# Sequence changes in a minibinder designed against a LAGLIDADG homing endonuclease domain

The target was a homing endonuclease LAGLIDADG domain-containing protein from unclassified Nitrososphaerota.

Target sequence: MLEVNKKIQPGFFCDKSILENGIEFIGFINKLGRMEGAIFNSDINLTGERKEMYMMQLRLQSSMQDDFDSELGPVSYNVTERGKSKFVSIVNFPYIVLAIMKKSKNHIAAIGKIKTAIRNFPNFNRETTVKESDLV

Starting binder sequence: SLEEILKALAPNLSDEDRDELEVAVRFVEYALRRVEDDDDDDDDRGEAEFKQAIEMLIKFILRLARRARERS

This is the structural model for those sequences.
Amino acid sequence: MLEVNKKIQPGFFCDKSILENGIEFIGFINKLGRMEGAIFNSDINLTGERKEMYMMQLRLQSSMQDDFDSELGPVSYNVTERGKSKFVSIVNFPYIVLAIMKKSKNHIAAIGKIKTAIRNFPNFNRETTVKESDLV
Amino acid sequence: SLEEILKALAPNLSDEDRDELEVAVRFVEYALRRVEDDDDDDDDRGEAEFKQAIEMLIKFILRLARRARERS
């Protein structure tokens, strides 16, 4: 039997207080374009296959952006402002962290808090460290 | 041809490249199911999504071909 239940669920590493700062949704998208975990007050307004396609699209977008890292440096985050909210995708290898927040929210401050919360969970940092050693 | 490129790529793909290719293929598969599903009754929307998915897949395969060449 597979050990899927033993896999790290990064969405549970974040302090729920992050949502108190006008952030409505935080989810973690893995290398296969699947949402591994999420915390939210309001779920993303997509269902079924549309939600899955959106997650895959975000993963693929990140992969295509990496092509120019040697010339332009690595991508830190993307911000897409929509009619009612901002969709922030944060590159935090091996995950793309999707954060949905109010348009009035200072996304730079929100990204900083999210990255700090992720850094405080050693299992997530350990996976990042292994990838950094491959780059050295 | 695309088939020849994929055949040449397979032995040089990293695990990360294989994961990314899997995502791109799955995205196209989902888009195709939506075109085949008449429940939406929106031919323009389904075709646009499928065309975008195919374009993304082609671009992704070409990117992987370049990466494989850089490794050899």
């Amino acid at each position: 039997m597979l050990e899927v239940n033993k896999k790290i669920q990064p969405g549970f590493f974040c302090d729920k207080s992050i949502l108190e700062n006008g952030i409505e949704f935080i989810g973690f998208i893995n290398k296969l374009g699947r949402m591994e975990g999420a915390i939210f007050n309001s779920d993303i307004n997509l269902t079924g296959e549309r939600k899955e396609m959106y997650m895959m699209q975000l993963r693929l977008q990140s992969s295509m952006q990496d092509d120019f890292d040697s010339e332009l440096g690595p991508v830190s985050y993307n911000v897409t402002e929509r009619g009612k909210s901002k969709f922030v995708s944060i590159v935090n290898f091996p995950y793309i962290v999707l954060a949905i927040m109010k348009k009035s929210k200072n996304h730079i401050a929100a990204i900083g808090k999210i990255k700090t919360a992720i850094r405080n969970f050693p299992n997530f940092n350990r996976e990042t460290t292994v990838k950094e050693s491959d780059l050295v | 041809s695309l088939e020849e490129i994929l055949k040449a790529l397979a032995p040089n793909l990293s695990d990360e490249d294989r994961d990314e290719l899997e995502v791109a293929v799955r995205f196209v598969e989902y888009a195709l199911r939506r075109v085949e599903d008449d429940d939406d009754d929106d031919d323009d929307r389904g075709e646009a999504e499928f065309k975008q998915a195919i374009e993304m897949l082609i671009k992704f395969i070409l990117r992987l071909a370049r990466r494989a060449r850089e490794r050899s």

None of these binders was made or assayed; all structures and binding effects are computed predictions.

Design 1. The E20D variant was predicted to engage the target more strongly than the starting binder did. In binder helix 2, Glu20 had both rested against and hydrogen-bonded to target Ser63; the shorter Asp20 kept only the hydrogen bond. Elsewhere, binder Phe27 lost contact with target Leu60, and binder Asp37 came near the like-charged target Glu49. These shifts did not explain the gain. E20D was carried forward in the best design so far, hereafter the incumbent.

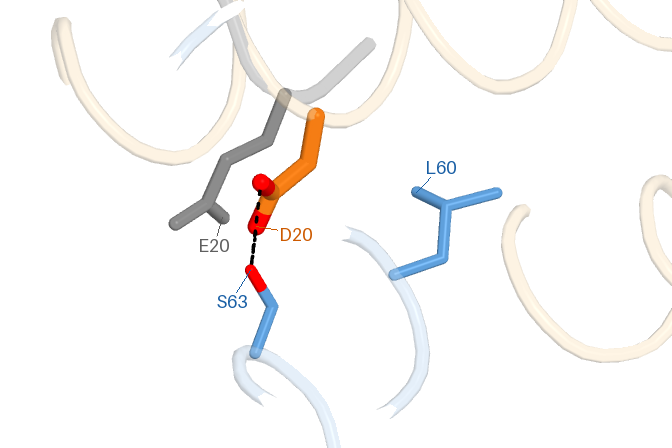
E20D beside target Leu60 and Ser63, with the old side chain in gray, the new one in orange and target residues in blue. Dashes in these pictures mark polar contacts in a single prediction; the text goes by what most predictions agree on, which may be fewer bonds.

Design 2. F27Q+R63P made predicted binding much weaker, and the complex could not be modelled reliably. Binder Phe27 had covered target Met53 and Met56, while Arg63, in binder helix 3, had bonded to the backbone of target Ser63, touched Met64 and formed a salt bridge with Asp67. Glutamine lacks the nonpolar ring, and proline both removes the charge and tends to disrupt helices. Either change could have been responsible, and neither was kept.

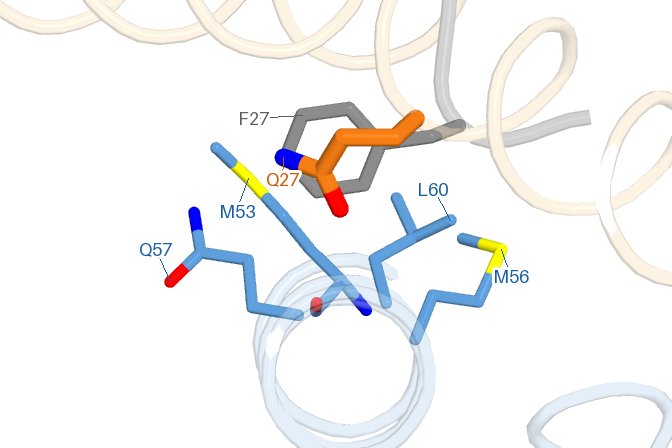
F27Q with target Met53, Met56, Gln57 and Leu60.

Design 3. The M56V+K59Y variant's engagement with the target was predicted to intensify. In binder helix 3, Val56 only grazed target Leu60, against which the methionine had rested. Lys59 had made no lasting contact, whereas Tyr59 lay against target Met64 and hydrogen-bonded to Asp67. Binder Phe27 also reached target Gln57 and Leu60, and binder Arg63 added a hydrogen bond to Ser63. Tyrosine plausibly suited a spot with adjacent nonpolar and acidic groups, although this design could not separate the changes. Both entered the incumbent.

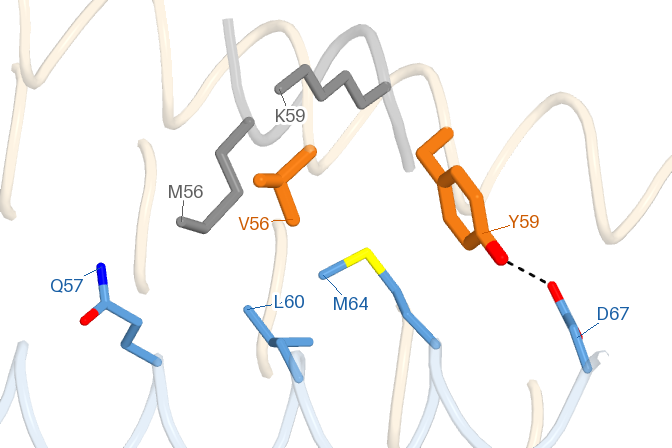
M56V+K59Y with target Gln57, Leu60, Met64 and Asp67.

Design 4. The F27I variant was predicted to engage the target far less strongly than the incumbent did. Binder Ile27 still met target Met53, Met56 and Gln57 but did not reach Leu60. Binder Arg34 lost contact with target Met53, and a new contact between binder Asp20 and target Leu60 did not compensate. Because isoleucine is also hydrophobic, this single change suggested that the site needed the breadth and reach of a ring. Phe27 was retained.

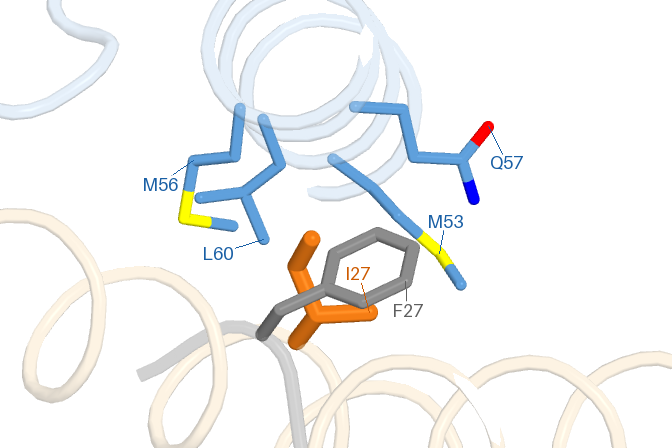
F27I with target Met53, Met56, Gln57 and Leu60.

Design 5. A24L+F60W made modelled binding much weaker. Binder Leu24, although larger than alanine, had only marginal contact with target Leu60, and Trp60 met the same target residues as Phe60 had: Leu60, Ser63 and Met64. Binder Arg26 gained a hydrogen bond to the backbone of target Gly33. However, binder Phe27 lost target Leu60, and hydrogen bonds from binder Tyr59 to Asp67 and from Arg63 to Ser63 disappeared. The added bulk may have displaced neighboring side chains. Both changes were discarded.

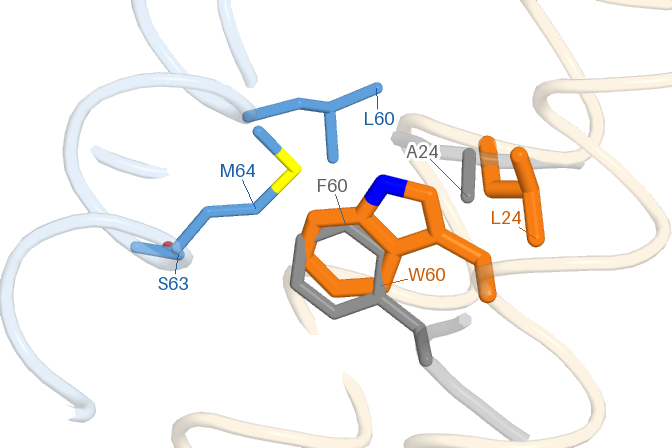
A24L+F60W with target Leu60, Ser63 and Met64.

Design 6. The E3R+F27Y variant's engagement with the target was predicted to grow stronger. Position 3, in binder helix 1, made no persistent target contact with either side chain. Binder Tyr27 preserved the ring's contacts with target Met53, Met56, Gln57 and Leu60 and added a hydrogen bond to Gln57. That bond offered the more direct explanation, but an indirect effect of the charge reversal at position 3 could not be excluded. This design became the incumbent.

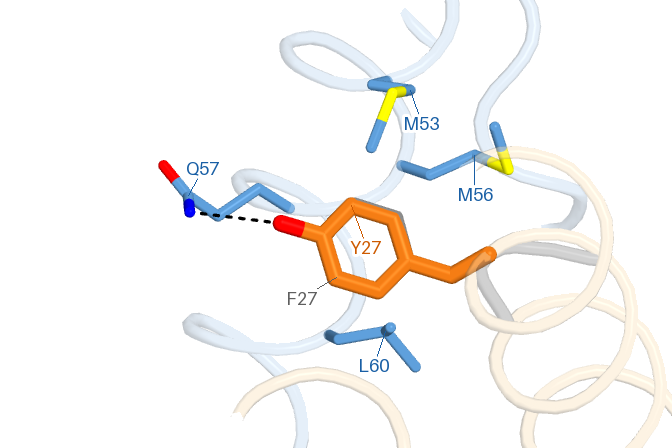
F27Y with target Met53, Met56, Gln57 and Leu60.

Design 7. The R26G+R67Y variant was predicted to engage the target less strongly than the incumbent did. Binder Arg26 had hydrogen-bonded to the backbone of target Leu32 and lain against target Met56 and Arg34, despite the latter's like charge. Gly26 kept only faint contact with Met56, and glycine also tends to loosen helices. Binder Tyr67 replaced a salt bridge to target Asp67 with a hydrogen bond, and binder Tyr30 lost its bond to target Glu52. Either change could have contributed, and both arginines stayed.

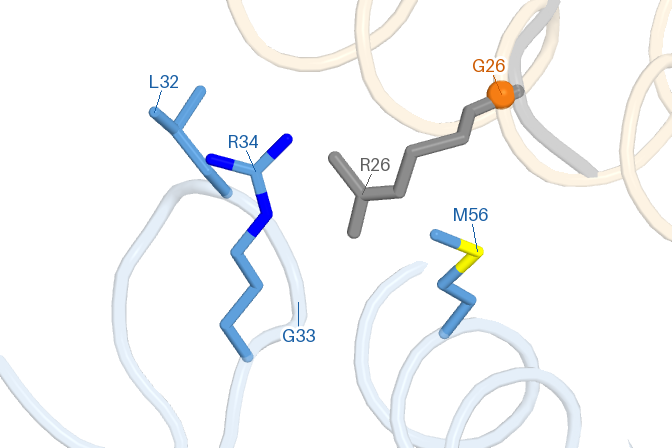
R26G with target Leu32, Gly33, Arg34 and Met56.

Design 8. E22P+V56A made predicted binding weaker. Binder Glu22 had touched Leu32 in a target loop, a contact that Pro22 did not sustain. Binder Val56, which in the incumbent rested against target Met64, became an alanine that scarcely reached it. The salt bridge from binder Arg66 to target Asp67 also went, as did a like-charge approach of binder Glu16 to target Asp66. Reduced contact and a proline within helix 2 were both plausible causes. The incumbent stood.

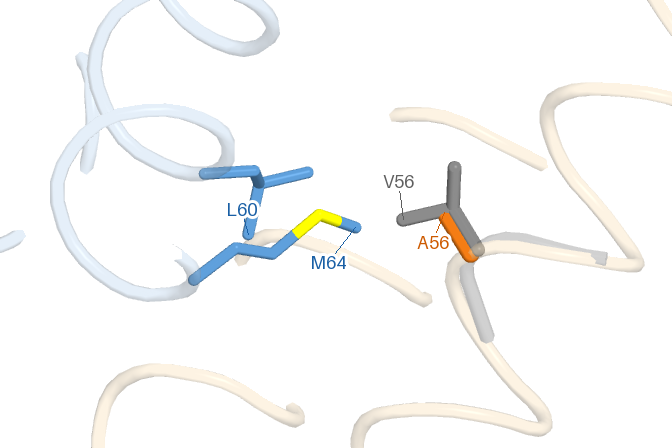
V56A with target Leu60 and Met64.

Design 9. The R34Q+E49I variant's engagement with the target was predicted to remain about steady. Binder Gln34 removed the like-charge pairing with target Arg50, kept contact with Met53 and hydrogen-bonded to target Glu49. On the binder, replacing Glu49 cost a salt bridge to target Arg50, and Ile49 only brushed Arg50 and Met53. Gains and losses may have cancelled, or both positions may have mattered little. Neither change was adopted.

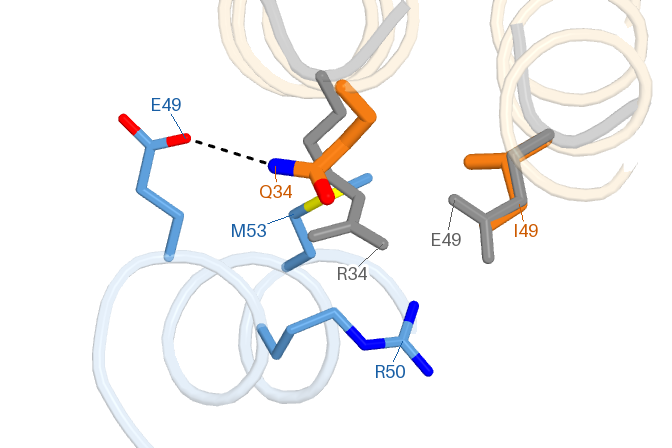
R34Q+E49I with target Glu49, Arg50 and Met53.

Design 10. The E22D+Q52R variant was predicted to bind the target less strongly than the incumbent did. Binder Asp22 kept the charge of glutamate but lost the contact with target Leu32, and Arg52 gave up the slight contact that Gln52 had made with target Gln57. Binder Tyr27 also stopped resting against Gln57, while binder Glu16 moved away from target Asp66. Together with design 8, this suggested that glutamate's reach at position 22 was useful, although neither design isolated it. Both changes were dropped.

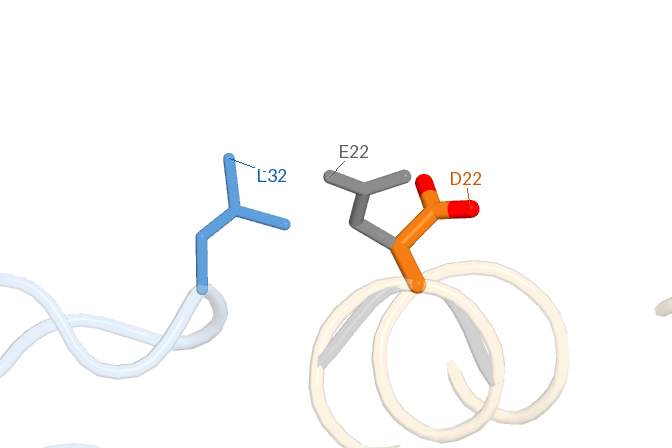
E22D with target Leu32.

Design 11. R34W made predicted binding essentially no different. Binder Trp34 lay against target Arg50 without the like charge of the original arginine, but it lost the contact with target Met53. As in design 9, removing an apparent repulsion brought no net benefit, which suggested a tolerant position. The incumbent kept Arg34.

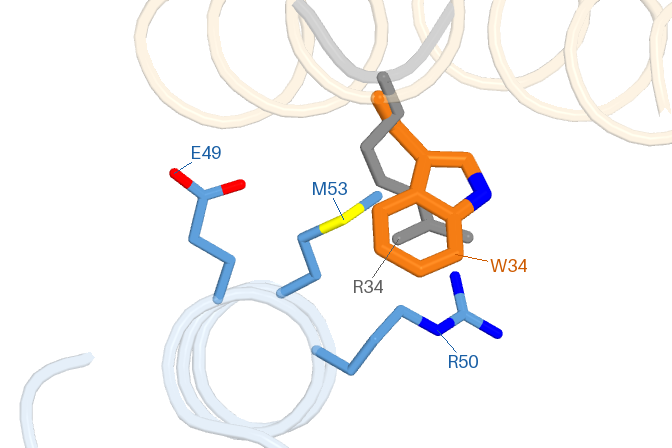
R34W with target Glu49, Arg50 and Met53.

Design 12. The A24V+F60K variant's engagement with the target was predicted to fade. Binder Val24 made fuller contact with target Leu60 than alanine had. Lys60, however, exchanged the phenyl ring's contacts with target Leu60, Ser63 and Met64 for a hydrogen bond to Ser63. Binder Arg63 lost its hydrogen bonds to Ser63 and settled against Asp67, binder Tyr27 lost its close fit with target Gln57, and binder Arg26 gained a bond to the Gly33 backbone. A charged side chain probably suited this largely nonpolar patch poorly, though A24V may also have contributed. Neither change was kept.

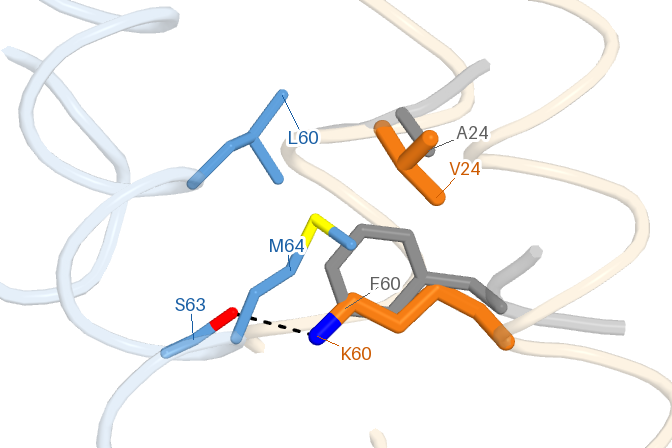
A24V+F60K with target Leu60, Ser63 and Met64.

Design 13. The Y30F variant was predicted to engage the target about as strongly as the incumbent did. Phe30, in binder helix 2, preserved the contacts with target Glu49, Glu52, Met53 and Met56 but could not hydrogen-bond to Glu52. Binder Arg26 gained a bond to the backbone of target Gly33. The hydroxyl therefore appeared dispensable when the ring remained. Tyr30 stayed in the incumbent.

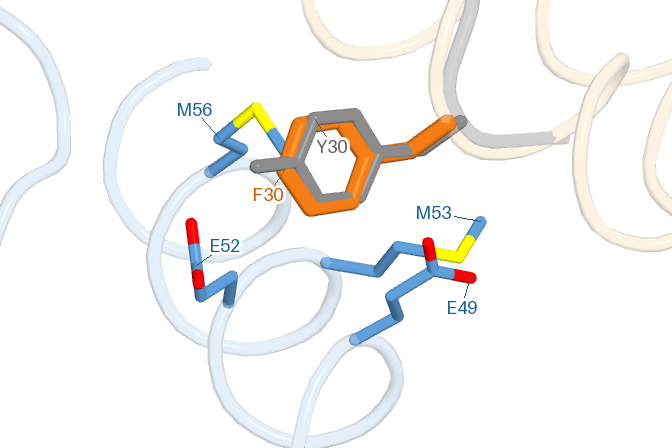
Y30F with target Glu49, Glu52, Met53 and Met56.

Design 14. Q52M left modelled binding about the same. Gln52, in binder helix 3, had only skimmed target Gln57, and Met52 found no stable partner on the target. This position apparently contributed little directly, and a more hydrophobic side chain added nothing. The change was not adopted.

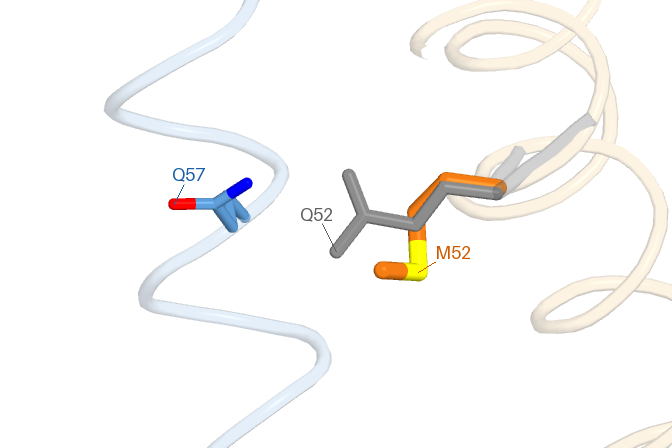
Q52M with target Gln57.

Design 15. The E49P+R63K variant's engagement with the target was predicted to weaken. Binder Pro49 lost the salt bridge to target Arg50 and may have disturbed helix 3. Binder Lys63 kept the positive charge but hardly reached target Ser63 and Asp67, whereas arginine had hydrogen-bonded to Ser63, including its backbone, and paired with Asp67. Lysine probably could not reproduce the branched bonding of a guanidinium group, although the proline confounded the comparison. The incumbent was unchanged.

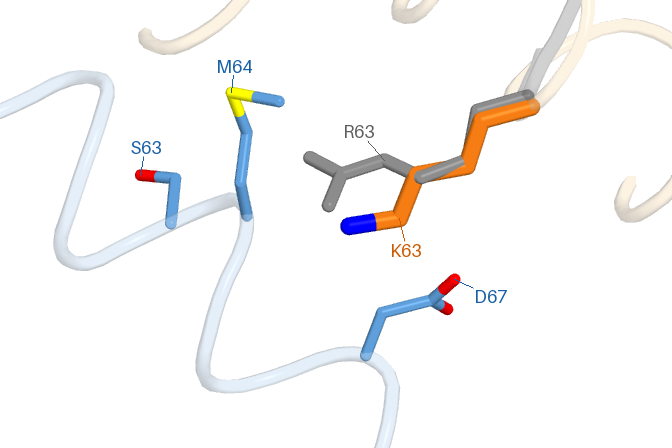
R63K with target Ser63, Met64 and Asp67.

Design 16. The V23M+F60Q variant was predicted to engage the target far less strongly than the incumbent did, and no dependable binding arrangement emerged. Binder Val23 had sat among target Leu32, Met56 and Leu60, and binder Phe60 had covered target Leu60, Ser63 and Met64. A longer side chain at position 23 and a polar one at position 60 may have disrupted the nonpolar center from both helices. Their separate effects were unknown, and both were discarded.

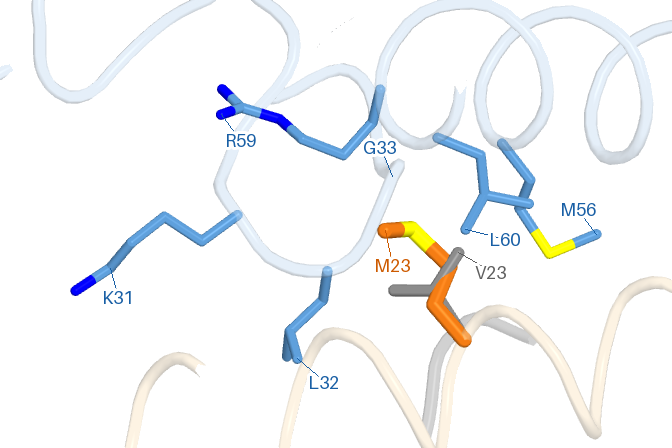
V23M with target Lys31, Leu32, Gly33, Met56, Arg59 and Leu60.

Design 17. V56M made no appreciable difference to predicted binding. The restored binder methionine rested against target Leu60, whereas valine had met Met64, so one nonpolar contact replaced another. This reversal suggested that K59Y had supplied most of the gain in design 3, although it was made in a later background. Val56 was retained.

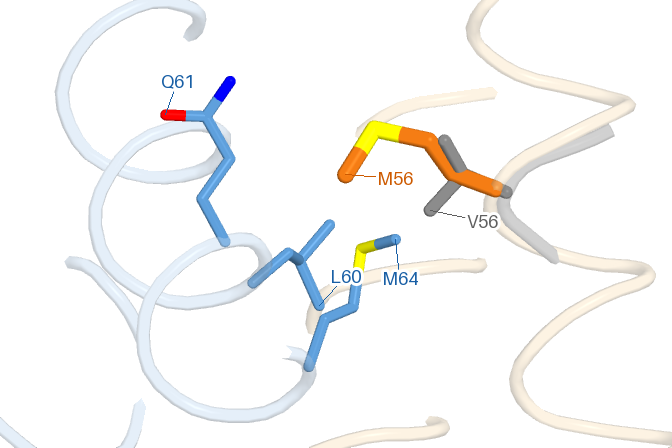
V56M with target Leu60, Gln61 and Met64.

Design 18. The D19E+R63L variant's engagement with the target was predicted to fall sharply. Binder Glu19 kept the contact with target Leu32 and added one with Lys31. Binder Leu63 lay against target Asp67 but could form neither the salt bridge nor the hydrogen bonds to Ser63. Binder Tyr59 also lost its bond to Asp67, and Tyr27 its close fit with target Gln57. Loss of this polar network was the likelier cause, though D19E was not assessed alone. Neither change was kept.

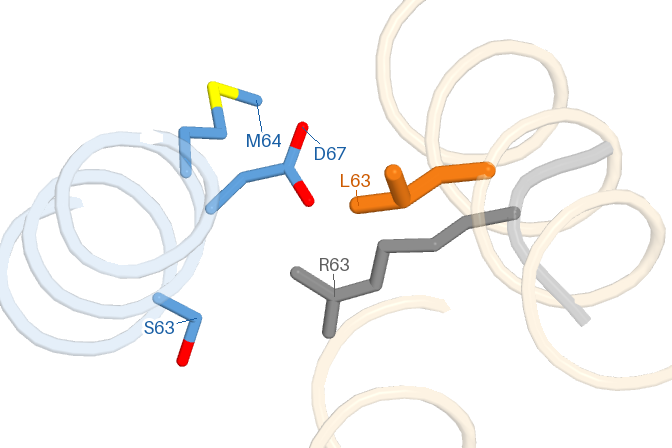
R63L with target Ser63, Met64 and Asp67.

The best design overall was design 6, which carried E3R+E20D+F27Y+M56V+K59Y. It was predicted to bind far more strongly than the starting binder, and its interface was modelled with confidence.

Final binder sequence: SLREILKALAPNLSDEDRDDLEVAVRYVEYALRRVEDDDDDDDDRGEAEFKQAIEVLIYFILRLARRARERS

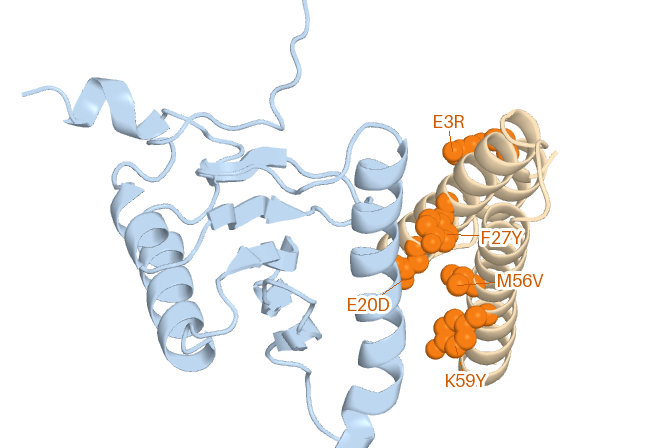
The final complex, with the target in pale blue, the binder in pale orange and side chains that differ from the start as orange spheres.

The predictions favored a binder whose helices 2 and 3 covered the target's nonpolar surface of Leu32, Met53, Met56, Leu60 and Met64. The clearest preference was for an aromatic ring at binder position 27, where the best design had a tyrosine bonded to target Gln57. Compact Val23 and Ala24 and the ring of Phe60 were also favored, though only on evidence from paired changes. Binder position 30 accepted tyrosine or phenylalanine, and position 56 valine or methionine.

Around this center, the predictions favored Asp20 and Arg63 on the binder for target Ser63, and Tyr59 and Arg63 for target Asp67, with Arg66 and Arg67 supplying further salt bridges. Every design that replaced Arg63 fared worse, although each carried a second change. The same held for binder Glu22 and Arg26, which met the target loop at Leu32. Binder positions 34 and 52 tolerated some substitutions without benefit.

The predictions disfavored loss of the ring at binder position 27 and, less certainly, polar or oversized side chains at position 60, added bulk at 23 or 24, lysine or leucine at 63, and proline or glycine within the two contacting helices.